# Shaping an antibody against the Kremen protein 1 WSC domain

A tyrosine on a strand stands out in this site on the WSC domain of human Kremen protein 1, offering a ring to pack against and a hydroxyl for hydrogen bonding. It shares the surface with phenylalanines, acidic residues and a polar stretch bearing two lysines.

Target sequence: MPGNLGCYKDHGNPPPLTGTSKTSNKLTIQTCISFCRSQRFKFAGMESGYACFCGNNPDYWKYGEAASTECNSVCFGDHTQPCGGDGRIILFDTL

Starting antibody Fv: VH: QITLKESGPTLVKPTQTLTLTCTFSGFSLDTIGNAVSWIRQPPGKALEWLALIFGSRVIPNNPSLKSRLTVTKDTSKNQVVLTMTNMDPVDTATYYCARTGSEKVIDYWGQGTLVTVSS VL: DIQMTQSPSSLSTSVGDRVTITCRASQGIDDELAWYQQKPGKAPKLLIYEASTLQSGVASRFSGSGSGTDFTFTISSLQPEDVATYFCQQYFILPPTFGQGTKLEIK

Folding the sequences together gives this model.
């Protein structure tokens, strides 16, 4: 997927993306990116298949990369897409 | 049938730590899409969402609540525990735990427990 | 945060009357709005989600409409058991936020 920045651990305080967020039973990579863009954020992250996080200045590099297989919880809105995992956020550029 | 019930002290002194347990049945936090929220309602006031827990992630309402609250789970016991430090009389409220299901709406609520913070 | 403003704050009417309650969001929330009923001393009960979708087991006299910022909740023919406080809640953005409620009474 274009704009994929990889899978990252979400164990920090603060978390990787601290802007706005939502949950959705129709979440896809595209809907999370569109939501974050509409809220004027540069980055979108998905976790646990249905949580969407947005942010502009994420320090996600500091939390450590995770294997892509750890971000393979399917998106609730499209079971063919990865939407992160438990404590794992898959990050995308919103551009 | 889905049920939730809050348990814990009903009277807490200022500066003390509140610990409430939500015991639920009829669903599992290990099932994708289920989450538990803590919500409070001060007497005569609007409901205020405190935090959501799903998987290993907790999302608090705002930074001031984040510094005071901890939400943990024990999936094997179907329990979620709220801990709030430094209680103040303004924290007097009925505290609810509630499920957020696959529709991402709060669909089942516990009966609530009134917590009074008073000297 | 998204502020939810409900109107009216209280309402007194007769059995059989049509009841209308409105909820306005401080920004667009698409259709991600729920309506709850709360009877005195009881937990809230979900009536409507997605602005207009009736929760399973909820009587058909309850309905909802709207999208964006303006939402309406209607009881087509008020029944004695409908005495309660009703409130809206957006779940478009975390944290979810609630209207202050409308207390409904029977004359």
């Amino acid at each position: 997927m274009p704009g994929n920045l990889g899978c990252y651990k979400d164990h920090g305080n603060p978390p990787p993306l601290t802007g706005t967020s939502k949950t959705s039973n129709k979440l896809t990579i595209q809907t999370c990116i569109s939501f974050c863009r509409s809220q004027r954020f540069k980055f979108a992250g998905m976790e646990s298949g249905y949580a969407c996080f947005c942010g502009n200045n994420p320090d996600y590099w500091k939390y450590g990369e995770a294997a892509s297989t750890e971000c393979n919880s399917v998106c609730f809105g499209d079971h063919t897409q990865p939407c992160g995992g438990d404590g794992r956020i898959i990050l995308f550029d919103t551009l | 049938q889905i049920t939730l019930k809050e348990s814990g002290p009903t009277l807490v002194k200022p500066t003390q730590t509140l610990t409430l347990t939500c015991t639920f049945s009829g669903f599992s936090l290990d099932t994708i899409g289920n989450a538990v929220s803590w919500i409070r309602q001060p007497p005569g006031k609007a409901l205020e969402w405190l935090a959501l827990i799903f998987g290993s992630r907790v999302i608090p309402n705002n930074p001031s609540l984040k510094s005071r609250l901890t939400v943990t789970k024990d999936t094997s016991k179907n329990q979620v525990v709220l801990t709030m430090t430094n209680m103040d009389p303004v924290d007097t409220a009925t505290y609810y735990c509630a499920r957020t299901g696959s529709e991402k709406v709060i669909d089942y609520w516990g009966q609530g427990t009134l917590v009074t913070v008073s000297s | 945060d998204i502020q939810m403003t409900q109107s009216p704050s209280s309402l007194s009417t007769s059995v059989g009357d049509r009841v209308t309650i409105t909820c306005r969001a401080s920004q667009g929330i698409d259709d991600e709005l729920a309506w709850y009923q709360q009877k005195p001393g009881k937990a809230p009960k979900l009536l409507i989600y997605e602005a207009s979708t009736l929760q399973s087991g909820v009587a058909s006299r309850f309905s909802g409409s709207g999208s964006g910022t303006d939402f309406t909740f209607t009881i087509s023919s008020l029944q004695p058991e409908d005495v309660a406080t009703y409130f809206c809640q957006q779940y478009f953005i975390l944290p979810p936020t609630f209207g202050q409620g409308t207390k409904l009474e029977i004359k």

Residues are numbered sequentially along each chain, not by an antibody scheme. All structures were modeled, and every outcome is a prediction drawn from them, not a measurement.

At the start, that tyrosine, target Tyr50, lay against heavy-chain Phe54 and Lys104. Heavy-chain Arg57 formed salt bridges with target Asp10 and Glu47, while light-chain Glu32 and Glu50 paired with target Lys22 and Lys26. Each mutant was built on and compared with the current lead, initially this starting design.

## 1. CDR-H1 and CDR-L1

Heavy-chain Asn34Leu + light-chain Glu32Trp ranked far worse than the starting design. Heavy-chain Asn34 had only grazed target Tyr50, whereas light-chain Glu32 had held a salt bridge to target Lys22. The mutant could not be placed reliably on the target. Trading a charge pair for a bulky ring was a plausible cause, but the leucine may also have contributed.

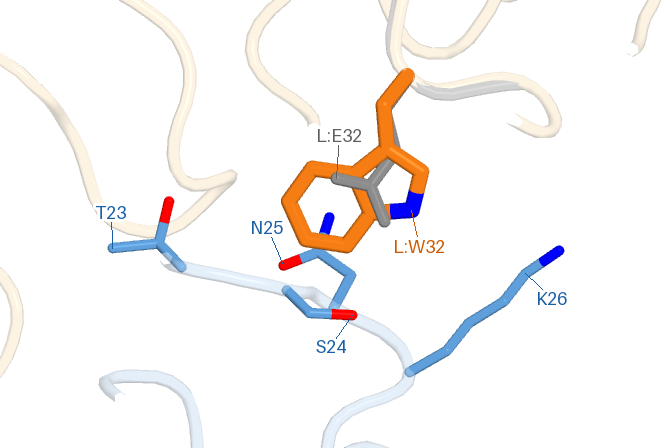
Light-chain Glu32Trp near target Thr23 to Lys26, with the old binder overlaid on the new pose, the old side chain gray, the new one orange and target residues blue. In every panel, a dashed line is a polar contact in that particular model; some don't hold up in repeat predictions, and the text doesn't count them.

## 2. CDR-H2 and CDR-L3

With heavy-chain Phe54Trp + light-chain Pro96Tyr, predicted binding was sharply reduced. Heavy-chain Phe54 had nestled against target Ser48, Tyr50, Ala51 and Phe53, while light-chain Pro96 had made no lasting contact. Both side chains grew, but no trustworthy complex emerged to show which caused trouble.

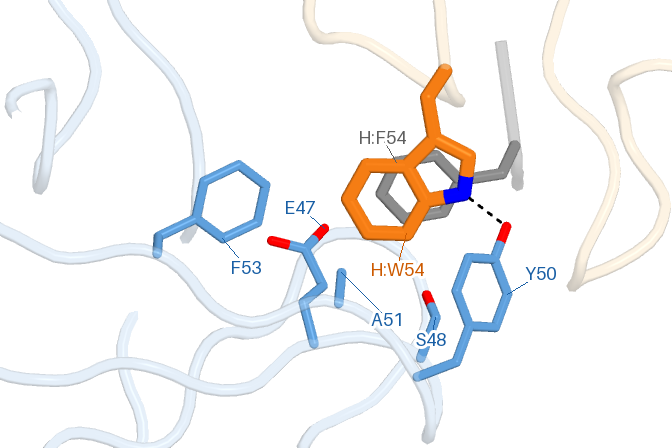
Heavy-chain Phe54Trp beside target Ser48, Tyr50, Ala51 and Phe53.

## 3. CDR-H1, CDR-H2 and CDR-L3

Heavy-chain Ile32Pro + heavy-chain Ser56Thr + light-chain Leu94His ranked better and became the current lead. Light-chain His94 preserved leucine's backbone pairing with target Ser21, added a hydrogen bond to that serine and packed against target Lys22. Histidine can both pack and hydrogen-bond, which probably suited this polar strand.

Heavy-chain residue 32 shifted from target Phe76 to Tyr50, and heavy-chain residue 56 switched its hydrogen bonding from target Asp86 to Glu47. Heavy-chain Arg57 lost its salt bridge to that glutamate, while light-chain Ile93 reached target Thr20 and Gln39. No single substitution could be credited.

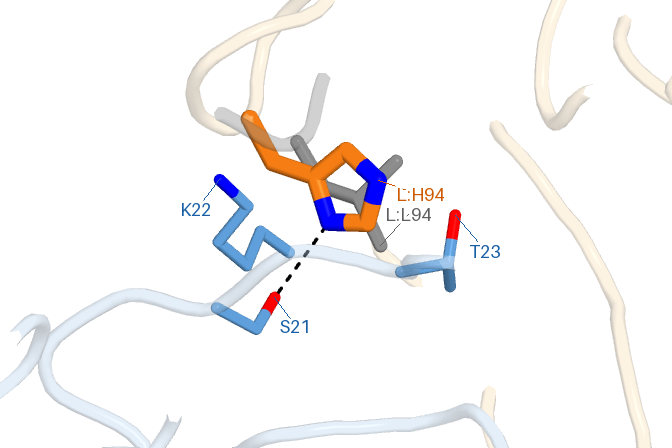
Light-chain Leu94His beside target Ser21, Lys22 and Thr23.

## 4. CDR-H3 and CDR-L3

Heavy-chain Glu103Pro + light-chain Pro96Trp was computed to be favorable, and both substitutions were carried forward. Their own contacts explained little: the new proline gave up a hydrogen bond to target Asn25, and the tryptophan merely brushed target Thr23. Elsewhere, light-chain Asp31 gained a salt bridge to target Lys26, so the benefit may have come indirectly, through loop shape.

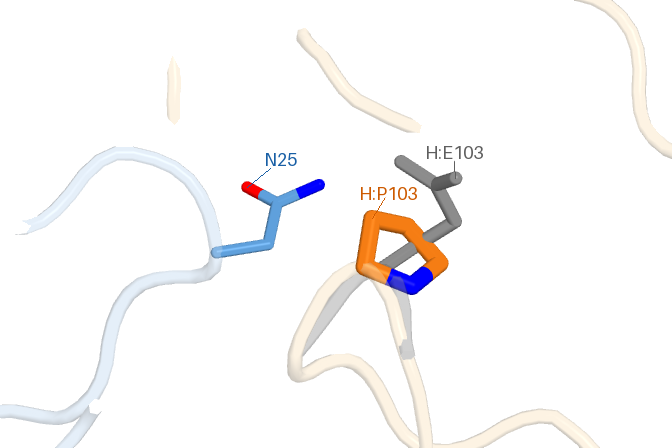
Heavy-chain Glu103Pro next to target Asn25.

## 5. CDR-H2 and CDR-H3

Heavy-chain Phe54Trp + Pro103Glu + Lys104Met left predicted binding essentially unchanged, and the current lead stayed. The tryptophan kept phenylalanine's packing partners and hydrogen-bonded to target Tyr50. The glutamate recovered its bond to target Asn25, and the methionine extended its packing to target Thr23 and Phe76. These extra contacts brought no net advantage, though they showed that tryptophan could fit at heavy-chain position 54 in this setting.

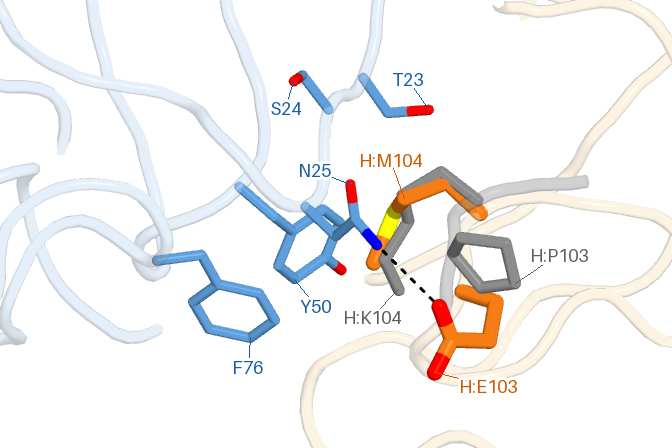
Heavy-chain Pro103Glu + Lys104Met with target Thr23, Ser24, Asn25, Tyr50 and Phe76.

## 6. CDR-H3

On its own, heavy-chain Lys104Met improved predicted binding and joined the current lead. Lysine had lain against target Ser24, Asn25 and Tyr50; methionine held those contacts and added target Thr23. It has similar reach without a charge, so it may have avoided the cost of partly burying lysine near the target's own lysines. By implication, the other two substitutions in mutant 5 had together offset this gain.

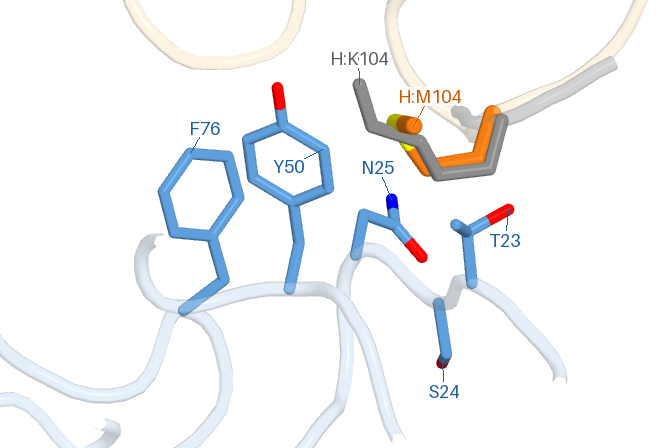
Heavy-chain Lys104Met with target Thr23, Ser24, Asn25, Tyr50 and Phe76.

## 7. All three heavy-chain loops

Heavy-chain Gly33Leu + Thr56Tyr + Pro103Asn ranked level with the current lead and was not kept. The leucine packed against target Phe76, which glycine had hardly reached. The tyrosine exchanged hydrogen bonds to target Asp86, present in the current lead's model, for packing on target His11, Asp86 and Gly87. The asparagine loosened contact with target Asn25, and the light chain lost packing at target Phe35 and Gln39. Gains and losses may have canceled.

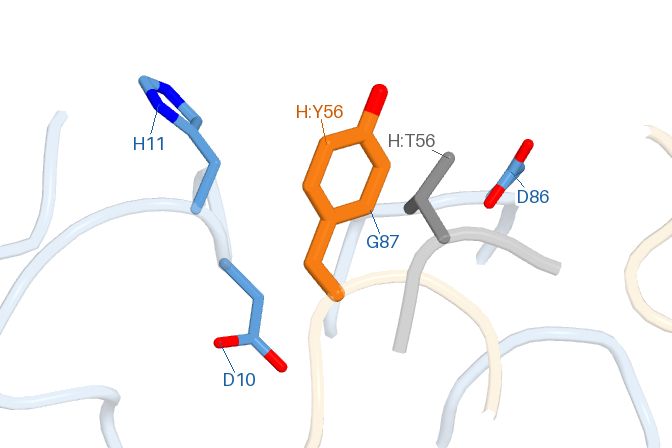
Heavy-chain Thr56Tyr near target Asp10, His11, Asp86 and Gly87.

## 8. CDR-H1

Heavy-chain Gly33Phe ranked worse. The new ring rested on target Tyr50 and Phe76, both only skimmed by glycine, and other heavy-chain residues gained hydrogen bonds, while light-chain Ile93 left target Gln39. These contacts did not readily explain the decline. The ring may have strained the loop or tilted the antibody.

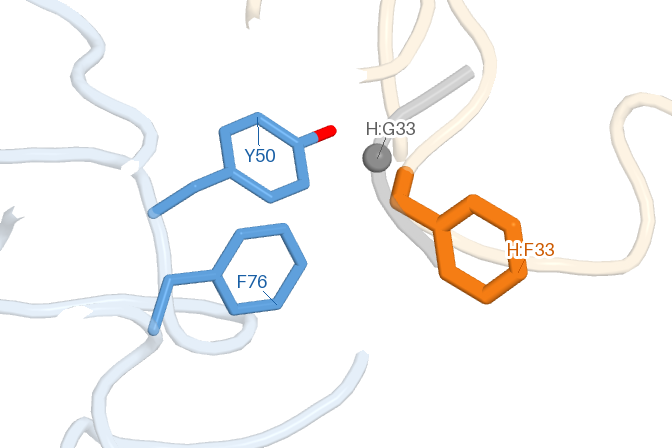
Heavy-chain Gly33Phe beside target Tyr50 and Phe76.

## 9. CDR-L1 and CDR-L3

Light-chain Glu32Asp + Phe92Tyr was computed to be neutral and was set aside. The shorter acid still formed a salt bridge with target Lys22, and tyrosine lay against target Phe35 as phenylalanine had. Preserving the charge and the ring apparently sufficed.

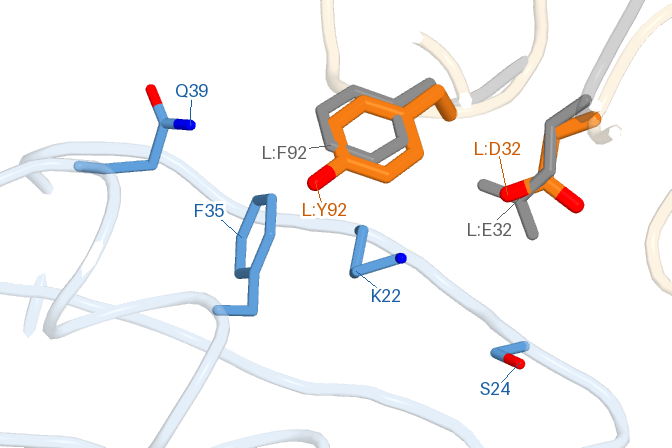
Light-chain Glu32Asp + Phe92Tyr with target Lys22, Ser24, Phe35 and Gln39.

## 10. CDR-H2

After heavy-chain Thr56His, predicted binding was about the same, so threonine stayed. Histidine still packed against and hydrogen-bonded to target Asp86, losing the bond from its own backbone but reaching target Gly87. The position seemed to accept polar side chains of different sizes.

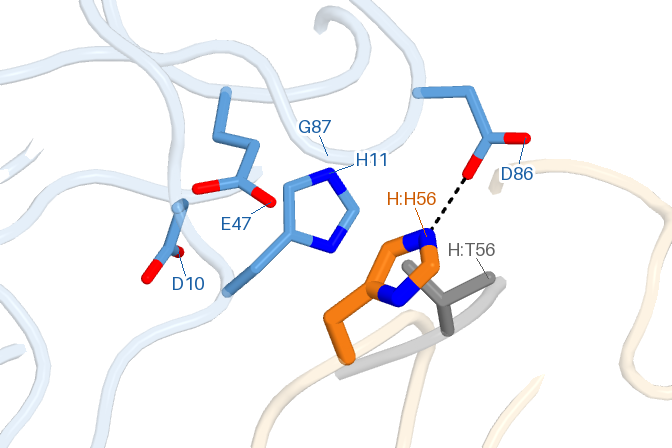
Heavy-chain Thr56His near target Asp10, Glu47, Asp86 and Gly87.

## 11. CDR-H2 and CDR-L3

Heavy-chain Arg57Tyr + light-chain Ile93Tyr + light-chain His94Glu was computed to be strongly unfavorable. In the current lead, the arginine had paired with target Asp10 and Glu47, the isoleucine had touched target Thr20, Phe35 and Gln39, and the histidine had bonded to target Thr20 and Ser21. The mutant yielded no dependable binding geometry. Removing the positive charge facing the acidic patch was a likely cost, but could not be separated from the light-chain changes.

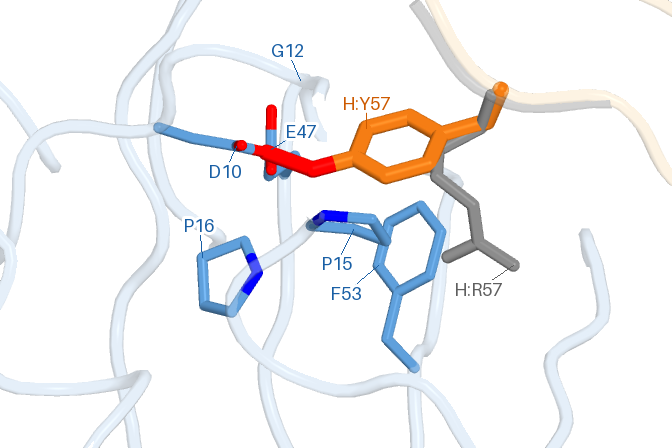
Heavy-chain Arg57Tyr near target Asp10, Gly12, Glu47 and Phe53, with the old binder overlaid on the new pose.

## 12. CDR-H2

Heavy-chain Ile59Tyr made no appreciable difference to predicted binding and was not adopted. Tyrosine kept isoleucine's contact with target Phe53 and added a hydrogen bond to the backbone of target Gly19. Meanwhile, light-chain His94 lost its side-chain bond to the backbone of target Ser21, perhaps an even trade.

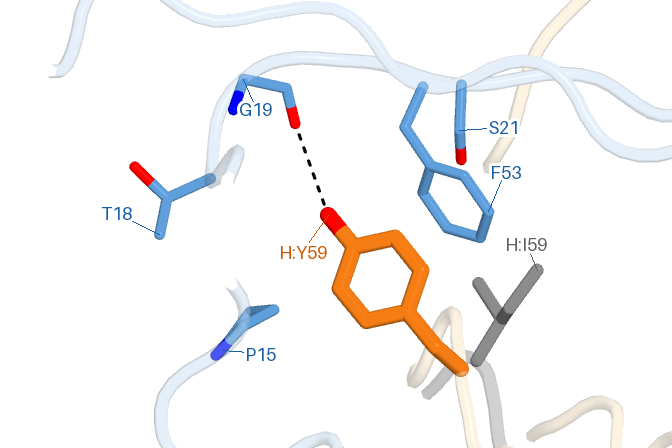
Heavy-chain Ile59Tyr with target Gly19, Ser21 and Phe53.

## 13. Two positions in CDR-H2

Heavy-chain Leu52Thr + Phe54Ile ranked alongside the current lead without replacing it. The threonine lost leucine's faint contact with target Thr23. The isoleucine retained target Tyr50 but no longer covered target Ser48 or Ala51. An aromatic ring therefore seemed dispensable here, with a smaller hydrophobic group still meeting the tyrosine.

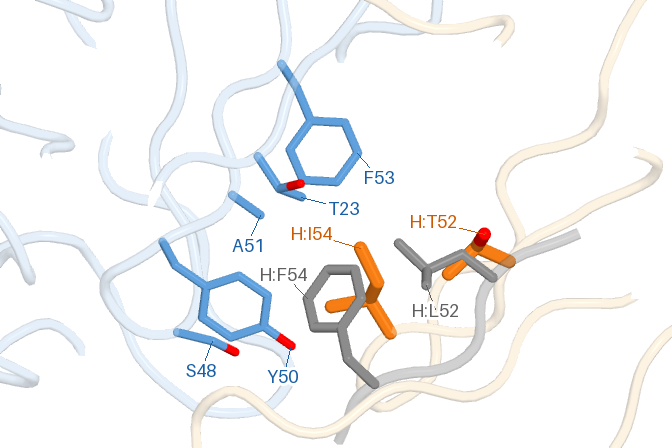
Heavy-chain Leu52Thr + Phe54Ile with target Thr23, Ser48, Tyr50, Ala51 and Phe53.

## 14. CDR-H1 and CDR-L3

For heavy-chain Pro32Met + light-chain His94Trp, predicted binding was greatly reduced. The tryptophan packed against target Ser21, Thr23 and Phe53 but made none of histidine's hydrogen bonds, not even the backbone pairing. The methionine lay on target Ser48 and Ser73 instead of Phe76. Heavy-chain Phe54 also left target Tyr50, and heavy-chain Asp30 approached the like-charged target Asp86. Either larger side chain may have pushed the interface out of register.

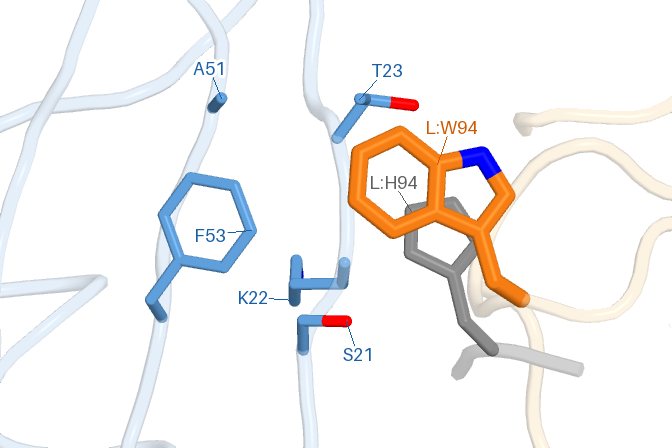
Light-chain His94Trp beside target Ser21, Lys22, Thr23 and Phe53.

## 15. CDR-H1 and CDR-H3

Heavy-chain Pro32Gln + Met104Tyr probably ranked worse, though the call was uncertain. The glutamine stayed on target Phe76 and bonded to the backbone of target Ser48, while the tyrosine exchanged target Thr23 for Phe76. Farther off, light-chain Ile93 lost target Gln39 and light-chain His94 lost its side-chain bond to the target Ser21 backbone. Added heavy-chain bulk may have disturbed the light chain's fit.

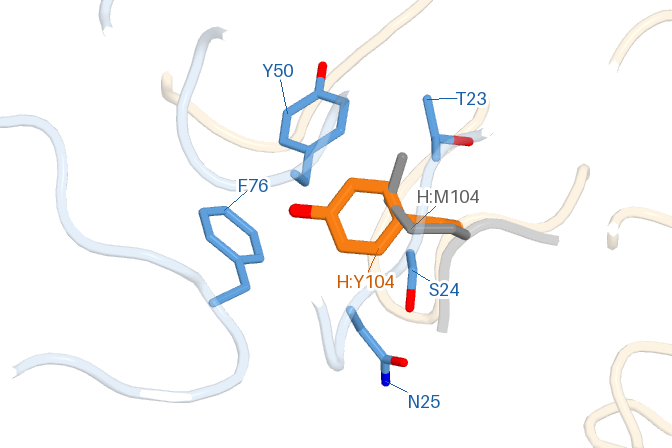
Heavy-chain Met104Tyr with target Thr23, Ser24, Asn25, Tyr50 and Phe76.

## 16. CDR-H1, CDR-H3 and CDR-L3

Heavy-chain Pro32Ile + heavy-chain Pro103Gly + light-chain His94Leu ranked far worse. The restored isoleucine added packing on target Ser48 and Tyr50, and the glycine nearly lost touch with target Asn25. The restored leucine kept the backbone pairing with target Ser21 but lacked histidine's other hydrogen bonds and its contact with target Lys22. Together with mutants 3 and 14, this pointed to light-chain His94, heavy-chain Pro32 or both, although neither was ever changed alone.

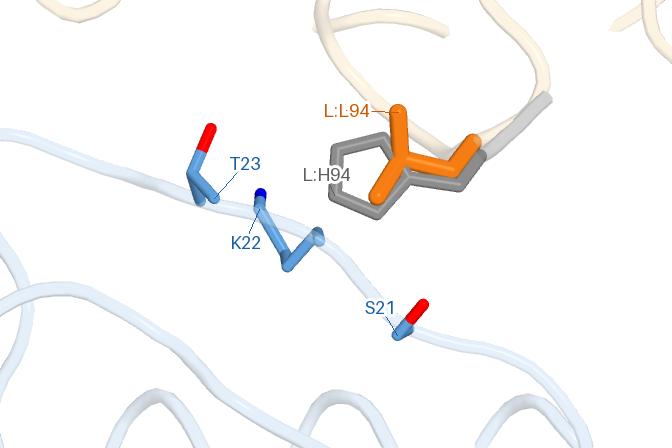
Light-chain His94Leu beside target Ser21, Lys22 and Thr23.

## 17. Two positions in CDR-H3

With heavy-chain Pro103Gly + Met104Gly, predicted binding held steady, and the current lead was retained. Side-chain packing on target Thr23, Ser24, Asn25 and Tyr50 largely vanished. In its place, the heavy-chain Gly103 backbone bonded to target Asn25, and heavy-chain Ser102 hydrogen-bonded to target Thr23, Ser24 and Asn25. A more flexible loop apparently compensated with polar contacts.

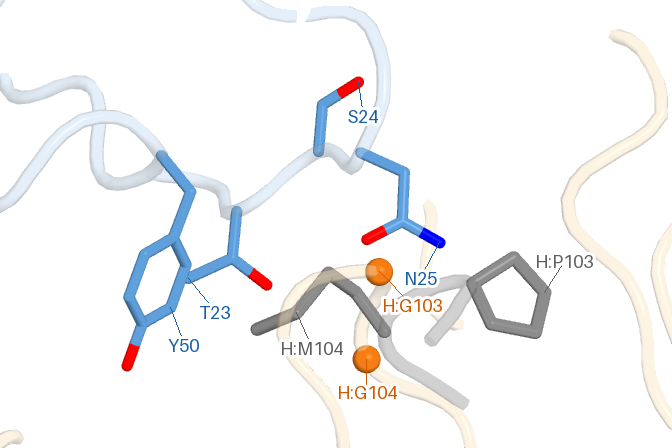
Heavy-chain Pro103Gly + Met104Gly with target Thr23, Ser24, Asn25 and Tyr50.

## What this target wants from a binder

The best design was mutant 6, which ranked far better than the start and had a confidently predicted interface. It carried heavy-chain Ile32Pro + Ser56Thr + Glu103Pro + Lys104Met and light-chain Leu94His + Pro96Trp.

Final sequence: VH: QITLKESGPTLVKPTQTLTLTCTFSGFSLDTPGNAVSWIRQPPGKALEWLALIFGTRVIPNNPSLKSRLTVTKDTSKNQVVLTMTNMDPVDTATYYCARTGSPMVIDYWGQGTLVTVSS VL: DIQMTQSPSSLSTSVGDRVTITCRASQGIDDELAWYQQKPGKAPKLLIYEASTLQSGVASRFSGSGSGTDFTFTISSLQPEDVATYFCQQYFIHPWTFGQGTKLEIK

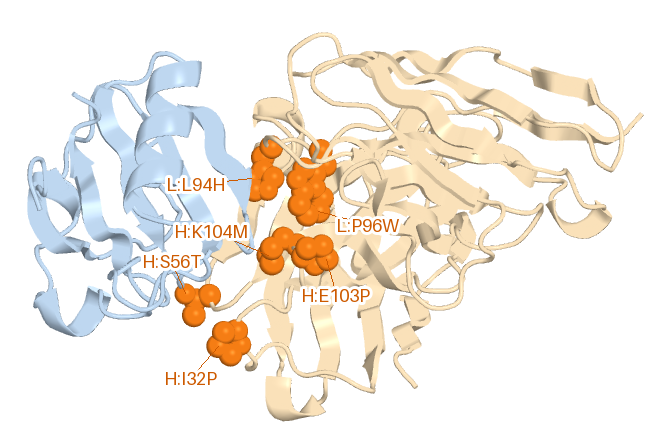
The whole final complex, with the target pale blue, the binder pale orange and side chains that differ from the start as orange spheres.

On the light chain, the predictions favored designs with His94 hydrogen-bonding along target Thr20 and Ser21, accompanied by heavy-chain Pro32 near target Phe76. Either acid at light-chain position 32 served target Lys22, while an aromatic residue at light-chain 92 and isoleucine at 93 covered target Phe35.

On the heavy chain, the favored designs kept Arg57 facing target Asp10 and Glu47, a hydrogen-bonding residue at 56 near target Asp86, and hydrophobic packing from 54 and 59 onto target Tyr50 and Phe53. Methionine in place of heavy-chain Lys104 was the only gain isolated to one substitution, although a glycine pair at 103 and 104 did about as well.

The predictions argued against phenylalanine at heavy-chain 33, and against combinations that removed light-chain His94 or the charges at heavy-chain 57 and light-chain 32. Extra bulk often added contacts without improving predicted binding, so they favored preserving the strand hydrogen bonds and charge pairs, with moderately sized, uncharged side chains around target Tyr50.